Fitting an antibody to a transcriptional repressor

The starting design is an antibody Fv, modelled against a transcriptional repressor from a Candidatus Saccharibacteria bacterium, possibly just one domain of that protein.

Target: MDFMIDQKFKETLKRAGYKLTAERAEIFRLISKSHTPLSPVELSKLTEGRMAESTVYRNIDILEEIGTISRVYTGWKFRLELSDLFRGHHHHMLCQNCGGIINFEETPAFLRELEKISKDNGFSLSSHVLELAGLCKNCRSITSAYA

Starting design: VH: QVQLPESGPRLVKPSETLSLTCSVSGESVLSPNHMWTWIRQHPGKGLEWIGNIYHKGSTAYSPSLKTRLTISIDTSKNQFYLRLNSATAADTAVYYCARASPLSEEEPDDTLYMSVWGQGTTVTVSS VL: DIVMTQSPLSLPVTPGEPASISCRSSQSLLDSDGENLLDWYLQKPGQSPQLLIYLASNRYSGVPDRFSGSGSGTYFTLKISRVEAEDVGVYYCMQKYQATGTFGQGTKVEIK

Structure prediction before any mutation:
Amino acid sequence: MDFMIDQKFKETLKRAGYKLTAERAEIFRLISKSHTPLSPVELSKLTEGRMAESTVYRNIDILEEIGTISRVYTGWKFRLELSDLFRGHHHHMLCQNCGGIINFEETPAFLRELEKISKDNGFSLSSHVLELAGLCKNCRSITSAYA
Amino acid sequence: QVQLPESGPRLVKPSETLSLTCSVSGESVLSPNHMWTWIRQHPGKGLEWIGNIYHKGSTAYSPSLKTRLTISIDTSKNQFYLRLNSATAADTAVYYCARASPLSEEEPDDTLYMSVWGQGTTVTVSS
Amino acid sequence: DIVMTQSPLSLPVTPGEPASISCRSSQSLLDSDGENLLDWYLQKPGQSPQLLIYLASNRYSGVPDRFSGSGSGTYFTLKISRVEAEDVGVYYCMQKYQATGTFGQGTKVEIK
Repeated sequence: MDFMIDQKFKETLKRAGYKLTAERAEIFRLISKSHTPLSPVELSKLTEGRMAESTVYRNIDILEEIGTISRVYTGWKFRLELSDLFRGHHHHMLCQNCGGIINFEETPAFLRELEKISKDNGFSLSSHVLELAGLCKNCRSITSAYA
Repeated sequence: QVQLPESGPRLVKPSETLSLTCSVSGESVLSPNHMWTWIRQHPGKGLEWIGNIYHKGSTAYSPSLKTRLTISIDTSKNQFYLRLNSATAADTAVYYCARASPLSEEEPDDTLYMSVWGQGTTVTVSS
Repeated sequence: DIVMTQSPLSLPVTPGEPASISCRSSQSLLDSDGENLLDWYLQKPGQSPQLLIYLASNRYSGVPDRFSGSGSGTYFTLKISRVEAEDVGVYYCMQKYQATGTFGQGTKVEIK
């Protein structure tokens, strides 16, 4: 984990009146290191019993409240990831069958195209949202197996 | 207590747009833990899920309706909307809005449940 | 998409006797976390639907203990141990494994 991100996390906790505990640091680390957004159940399993499930959920609530993590919704479920404040700008590919989430980042070239389009229309761009919907590798295999 | 009254025209002519409003009272439509849902029920038939919208504006739509369907949020009015273009008699139904949310803040659960429903509004599509 | 099939579609019952409703899905509703993404709703006459059972087997707040849900994968059952007059209405199962949720056709429970 980047030293700058660790310092930002500590400062965010302190500013909100929370202490940096071993449990909070571990939850933040697990979410930060994950390639994909984690369900609360997956996160709890990754702690391998080092903290009670209730402790995991209480700290998820705290970290979300202070803006360090965010929920990503897909269908009727949600997963957890670092907020934009900590991870930076990114986007999701959402599987319409299983609800799986794949993160991706825009290229500098793509961002320049958005800025160009905005300028050409006299628009001052402050934010954008991009989500792709389709089928993940596994779900493509299931749907294509039947003919 | 959260209440979700539906409103809109009770009669819609064929080929026109069916437009409904769900007014959210008792909480913000932007509540980050909540998903806003439309469901309908044709005369003498069962329930049909229409679509969802999340507080950040992303949507999921029923495949049979998605080419005609738009669900949106207006934060200034604390409302969300259903628009169904090119209405036909087959769109005659009772329309419900619902809030999908976690059931408990203390139990581990990553799932949303439709625990709060509006009273329903009947829309007839007829000439 | 996942097709939900309920049986029976009509269930006349005598008060005080048990009732059983089945729900079958065209594919498994068991997710990678081991949860069955299947809920049950009751729509009493003239009312909006209400959540009854969630994740196959859990009673929603305020639901009497005469209601129980069971099953896993592709087959689920809702049981009422002793039917009361207030239990009349249409019962729906709903899958939420896919983002595009689907309901069963409904089972109408009525006093005979």

All structures and binding outcomes here are computed predictions, and none has been measured. The prefixes H: and L: mark the antibody's heavy and light chains, and unprefixed residues belong to the target. Numbering runs sequentially along each chain and follows no antibody scheme.

The Fv sits over a target loop carrying W76 and K77. H:M35, H:W49, H:N52, H:A100, H:L112, H:M114, L:M94 and L:K96 surround the tryptophan, while H:D110, L:D31 and L:D33 form salt bridges with the lysine. Each mutant is built on the working design, the best so far, and compared with it.

Is the binder predicted to attach better after P to Y at position H:108 and A to L at position L:99?

Result: No, about as before. In CDR-H3, the tyrosine rests against Y57 as proline did. In CDR-L3, the leucine reaches T74, G75, C95, Q96 and G99, while the backbone hydrogen bond to W76 passes to L:T100. The wider contact brings no net gain, so neither substitution is kept.

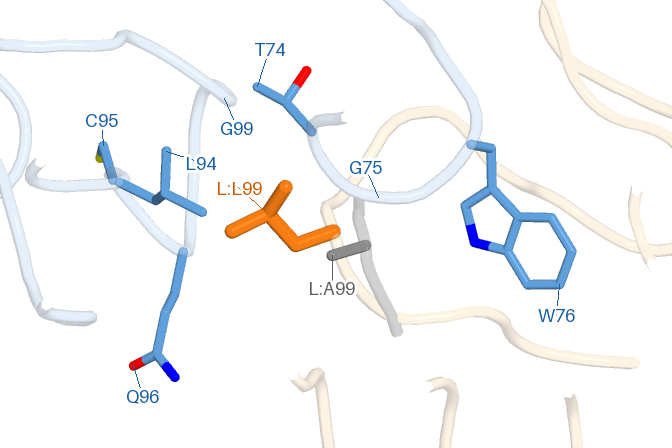
A to L at position L:99 near G75, W76 and Q96, with the old side chain gray, the new one orange and target residues blue. In every panel, a dashed line is a polar contact in that particular model; the description keeps to bonds found in a majority of the models.

What is the predicted consequence for target engagement of N to E at position H:52 and P to V at position H:108?

Result: Probably no change. The glutamate in CDR-H2 only grazes W76, which asparagine lay against, while valine adds P40 to the Y57 contact. A small loss and gain may cancel, or both may be unimportant. The working design stays.

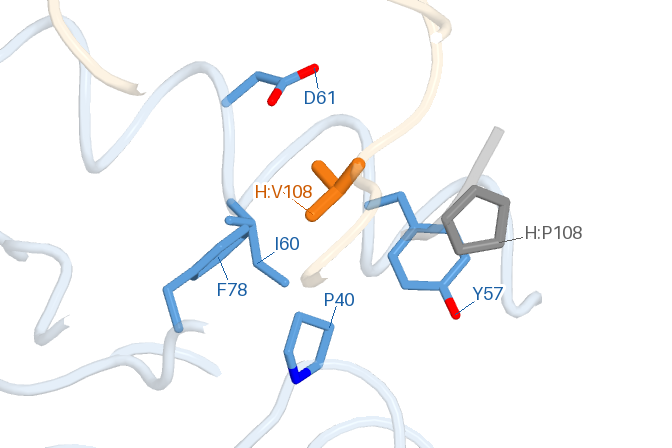
P to V at position H:108 near P40 and Y57, with the old binder laid onto the new pose.

How would you classify the predicted effect on affinity of K to Q at position H:56 and G to F at position L:101?

Result: Strongly detrimental, and the mutant is dropped. Originally H:K56 skims R71 and L:G101 skims W76. The mutant has no reliable pose, so contacts cannot explain the loss. A ring replacing glycine could crowd the tryptophan, but that is an inference.

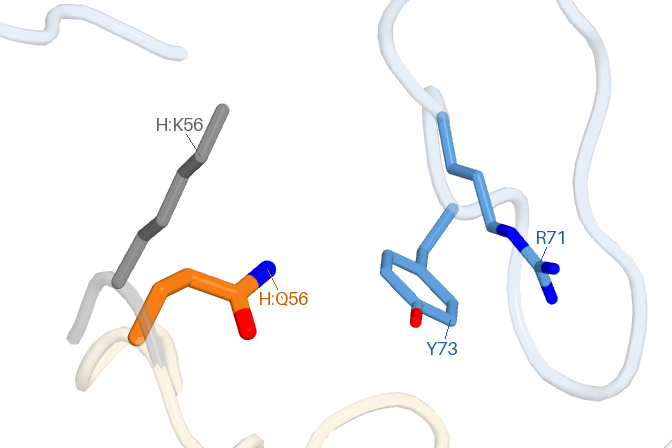
K to Q at position H:56, shown with R71 and Y73.

Should we expect better attachment from D to N at position H:110 and A to P at position L:99?

Result: No, predicted attachment is much the same. Neutral asparagine gives up the K77 salt bridge but stays against P40 and F78, adding a hydrogen bond to the F78 backbone. Proline keeps the backbone bond to W76 and touches Q96 and N97. That salt bridge seems replaceable, though neither substitution is adopted.

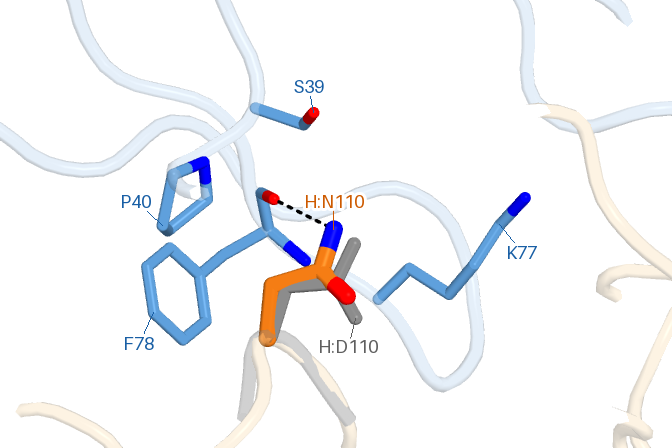
D to N at position H:110 beside P40, K77 and F78.

What happens to predicted engagement with P to F at position H:102, E to N at position H:105 and A to L at position L:99?

Result: Probably nothing. Phenylalanine firms up a faint contact with F78, asparagine loses glutamate's marginal touch on D61, and leucine spreads over G75 and Q96. Meanwhile H:A100 loses W76. Added hydrophobic bulk does not pay here, and the working design stands.

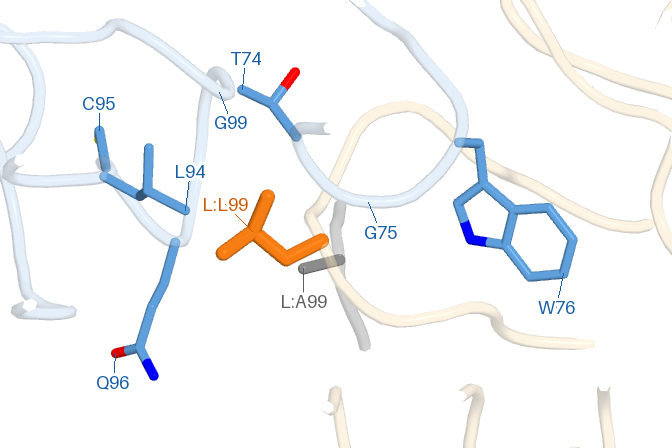
A to L at position L:99 among T74, G75, C95 and Q96.

Would S to H at position H:58, Y to T at position L:97 and Q to T at position L:98 be enhancing, neutral or detrimental for predicted affinity?

Result: Detrimental, so all are discarded. Histidine reaches V129 and hydrogen-bonds to E131, which serine hardly met. Position L:97 stays marginal, but the short threonine at L:98 loses glutamine's hydrogen bond to N97. That loss may outweigh the gain, although no mutant separates them.

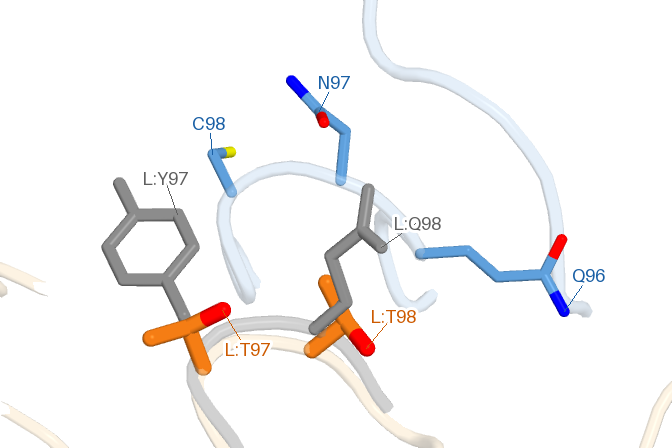
Y to T at position L:97 and Q to T at position L:98 near Q96, N97 and C98.

Does modelled attachment improve with P to I at position H:102, P to L at position H:108 and A to P at position L:99?

Result: No, it is about level. Isoleucine remains peripheral, like the proline it replaces. Leucine extends beyond Y57 to P40, E53 and V56, and L:P99 meets L94 and Q96 while retaining the W76 bond. These side chains fit without evident benefit and are not retained.

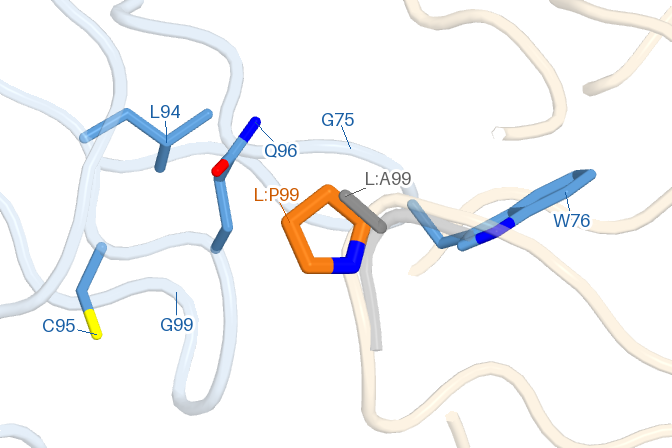
A to P at position L:99 near W76, L94 and Q96.

What would you predict for engagement after E to D at position H:105, S to T at position L:32 and G to D at position L:101?

Result: Probably far weaker engagement, and nothing is kept. None of the original residues has a firm target contact, and the mutant finds no dependable placement. The first two substitutions are conservative, so suspicion falls on again replacing the glycine beside W76.

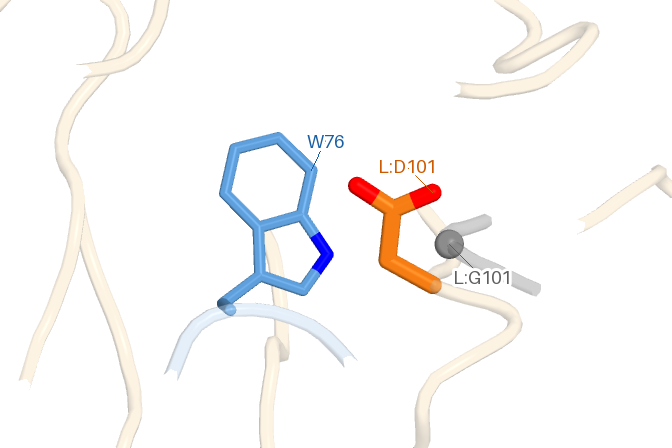
G to D at position L:101, shown with W76.

How do A to Y at position H:100 and L to F at position H:112 rate for predicted affinity?

Result: Detrimental, leaving the working design in place. Both rings contact W76, as the smaller residues did, and phenylalanine adds K77 and F78. However, H:M35 loses W76, H:Y54 loses its hydrogen bond to G75, and H:H55 loses Y73. The combined bulk may displace the target loop.

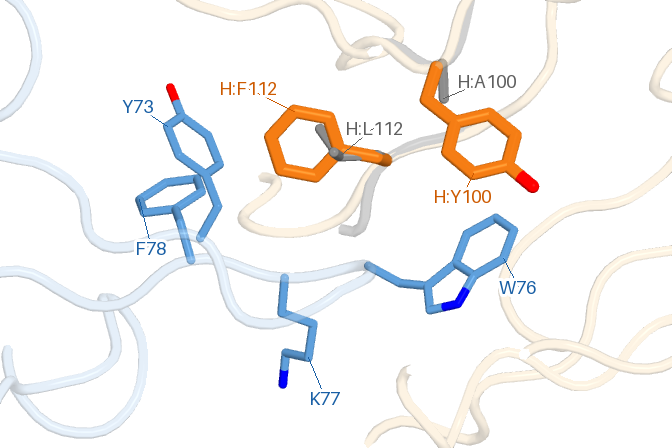
A to Y at position H:100 and L to F at position H:112 around Y73, W76, K77 and F78.

Is attachment predicted to improve with P to K at position H:32, P to L at position H:108 and D to N at position H:110?

Result: Yes, and this mutant becomes the working design. Lysine in CDR-H1 keeps proline's backbone bond to Y73. Leucine adds P40 and E53 to Y57, and asparagine again trades the K77 salt bridge for a bond to F78. L:D33 also loses its bridge, while L:L37 settles against K77. The substitutions at H:108 and H:110 each appeared in a neutral mutant, so the gain may come from the lysine or the combination.

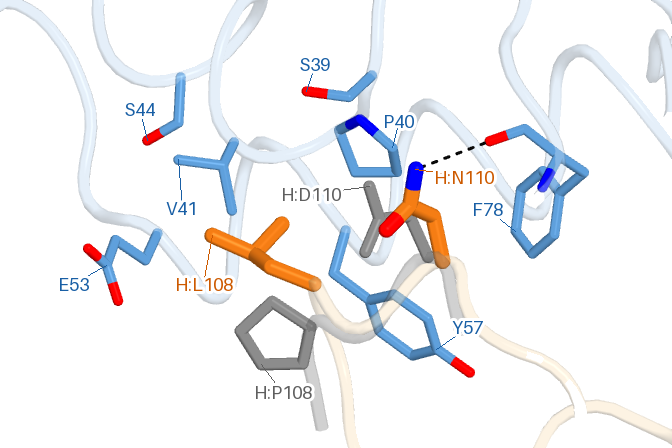
P to L at position H:108 and D to N at position H:110 near P40, E53, Y57 and F78.

What follows for predicted engagement from S to N at position H:58 and A to I at position H:60?

Result: Probably stronger engagement, and both substitutions join the working design. Asparagine rests against E131, which serine only brushed. Isoleucine comes just within reach of L94, Q96 and A133, where alanine had no lasting contact, and L:D33 regains its K77 salt bridge. The longer side chains may together fill a gap beside CDR-H2.

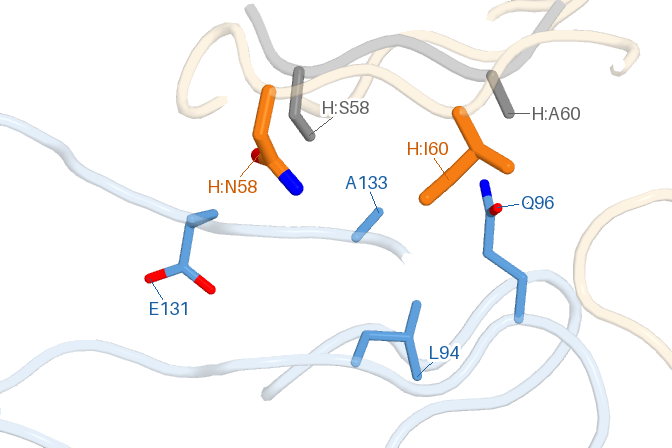
S to N at position H:58 and A to I at position H:60 facing L94, Q96, E131 and A133.

How would you class the predicted affinity effect of N to K at position H:58, E to L at position H:107 and G to K at position L:101?

Result: Strongly detrimental, so the mutant is set aside. H:K58 adds a salt bridge to E131, but H:L107 largely gives up glutamate's contacts with S54 and Y57. L:K101 presses against W76, while H:W49 loses that ring and L:D33 loses its K77 bridge. Crowding at the former glycine is again plausible, though not isolated.

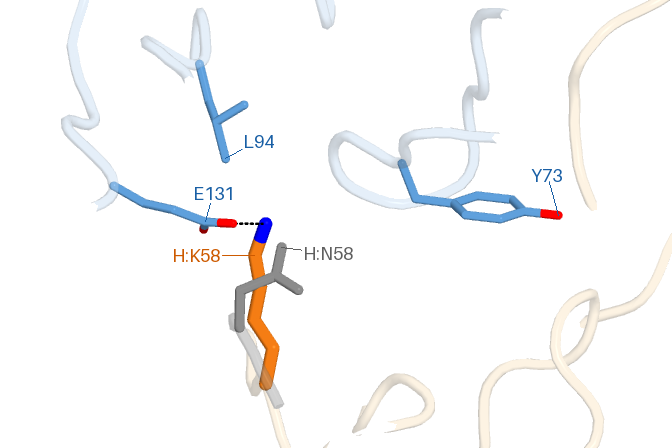
N to K at position H:58, shown with Y73, L94 and E131.

Do E to D at position H:106 and L to F at position H:112 give better predicted attachment?

Result: No, about the same, and neither is kept. Either acid only brushes Y57. Phenylalanine preserves leucine's backbone bond to W76 and adds K77 and F78. The ring appears tolerable in this setting, but its extra reach earns nothing.

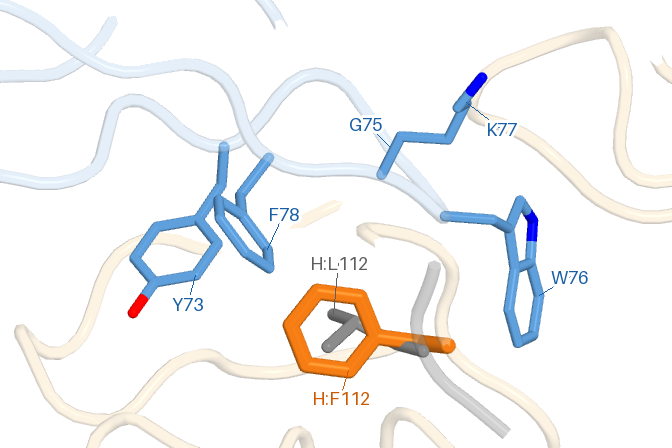
L to F at position H:112 beside Y73, W76, K77 and F78.

How is predicted engagement affected by N to D at position H:110, L to F at position H:112 and A to P at position L:99?

Result: It probably weakens, and the working design stays. Aspartate restores the K77 salt bridge but loses asparagine's extra bond to F78, and phenylalanine again adds K77 and F78. Proline, lacking an amide hydrogen, loses the backbone bond that L:A99 now makes with Q96. The lost bonds may matter, but the blame cannot be divided.

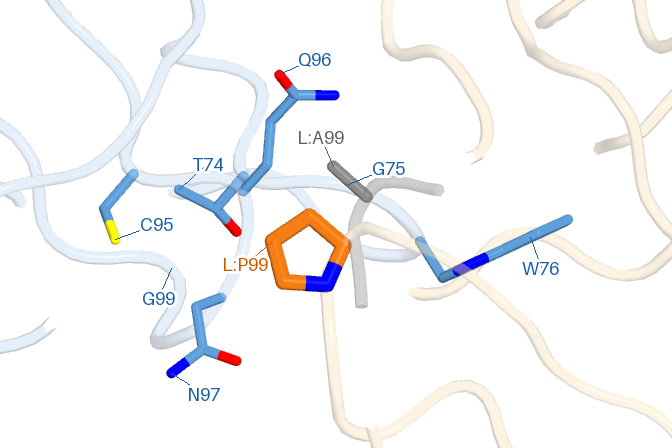
A to P at position L:99 near G75, W76 and Q96.

Which class of predicted affinity effect fits K to L at position H:32, L to I at position H:108 and N to I at position H:110?

Result: Detrimental, and none is carried forward. H:L32 no longer bonds to Y73, and H:I108 shifts from P40, E53 and V56 toward I60 and F78, keeping Y57. H:I110 loses asparagine's hydrogen bonds to F78, while H:N52 and H:L112 slip off W76. The interface seems to shift as these polar anchors go.

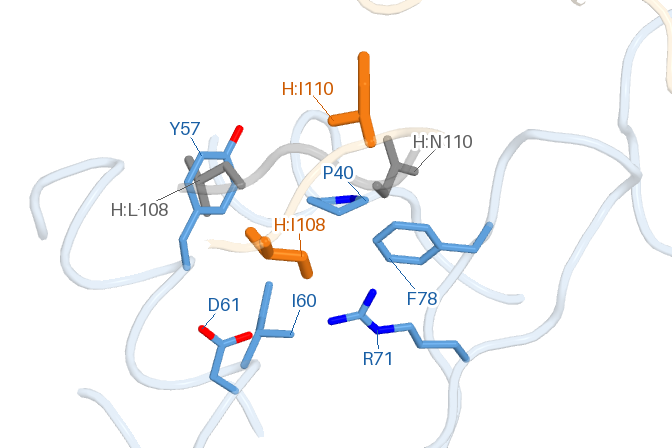
L to I at position H:108 and N to I at position H:110 near P40, Y57 and F78, with the old binder laid onto the new pose.

Will the binder attach better in the model after A to V at position H:100 and L to A at position H:108?

Result: No, about as before, so the working design is unchanged. Valine firms up alanine's faint contact with W76, while H:A108 keeps only Y57 of leucine's partners. Either the changes offset each other or leucine's wider reach matters little.

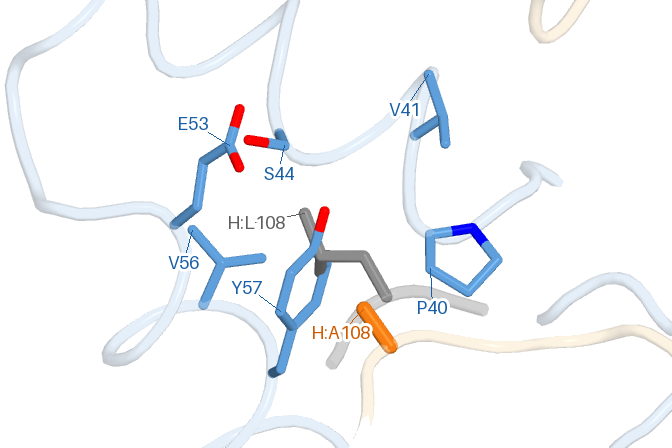
L to A at position H:108 near P40, E53, V56 and Y57.

The best design overall carries H:K32, H:N58, H:I60, H:L108 and H:N110. It is predicted to bind far better than the start, with a confidently modelled interface.

Final design: VH: QVQLPESGPRLVKPSETLSLTCSVSGESVLSKNHMWTWIRQHPGKGLEWIGNIYHKGNTIYSPSLKTRLTISIDTSKNQFYLRLNSATAADTAVYYCARASPLSEEELDNTLYMSVWGQGTTVTVSS VL: DIVMTQSPLSLPVTPGEPASISCRSSQSLLDSDGENLLDWYLQKPGQSPQLLIYLASNRYSGVPDRFSGSGSGTYFTLKISRVEAEDVGVYYCMQKYQATGTFGQGTKVEIK

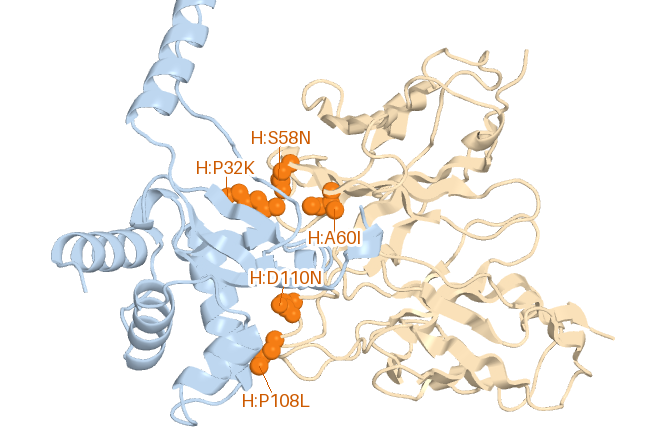
The whole final complex, with the target pale blue, the binder pale orange and side chains that differ from the start as orange spheres.

The predictions favor a snug, largely hydrophobic pocket for W76, lined by H:M35, H:W49, H:L112, H:M114 and L:M94, with a small residue at H:100 and glycine at L:101. Every mutant replacing that glycine fares far worse, though each carries other substitutions too. Phenylalanine at H:112 never appears in an improved mutant.

Around the pocket, they favor keeping the backbone bonds from H:32 to Y73, H:110 to F78, H:112 to W76, and L:99 to W76 and Q96. The acids L:D31 and L:D33 suit K77, while H:110 can be a neutral amide. Glutamine at L:98 suits N97, and asparagine at H:58, paired with isoleucine at H:60, suits the surface around E131. Position H:108 accepts varied side chains against Y57. The predictions argue against crowding W76, or giving up these hydrogen bonds for more hydrophobic contact or another salt bridge.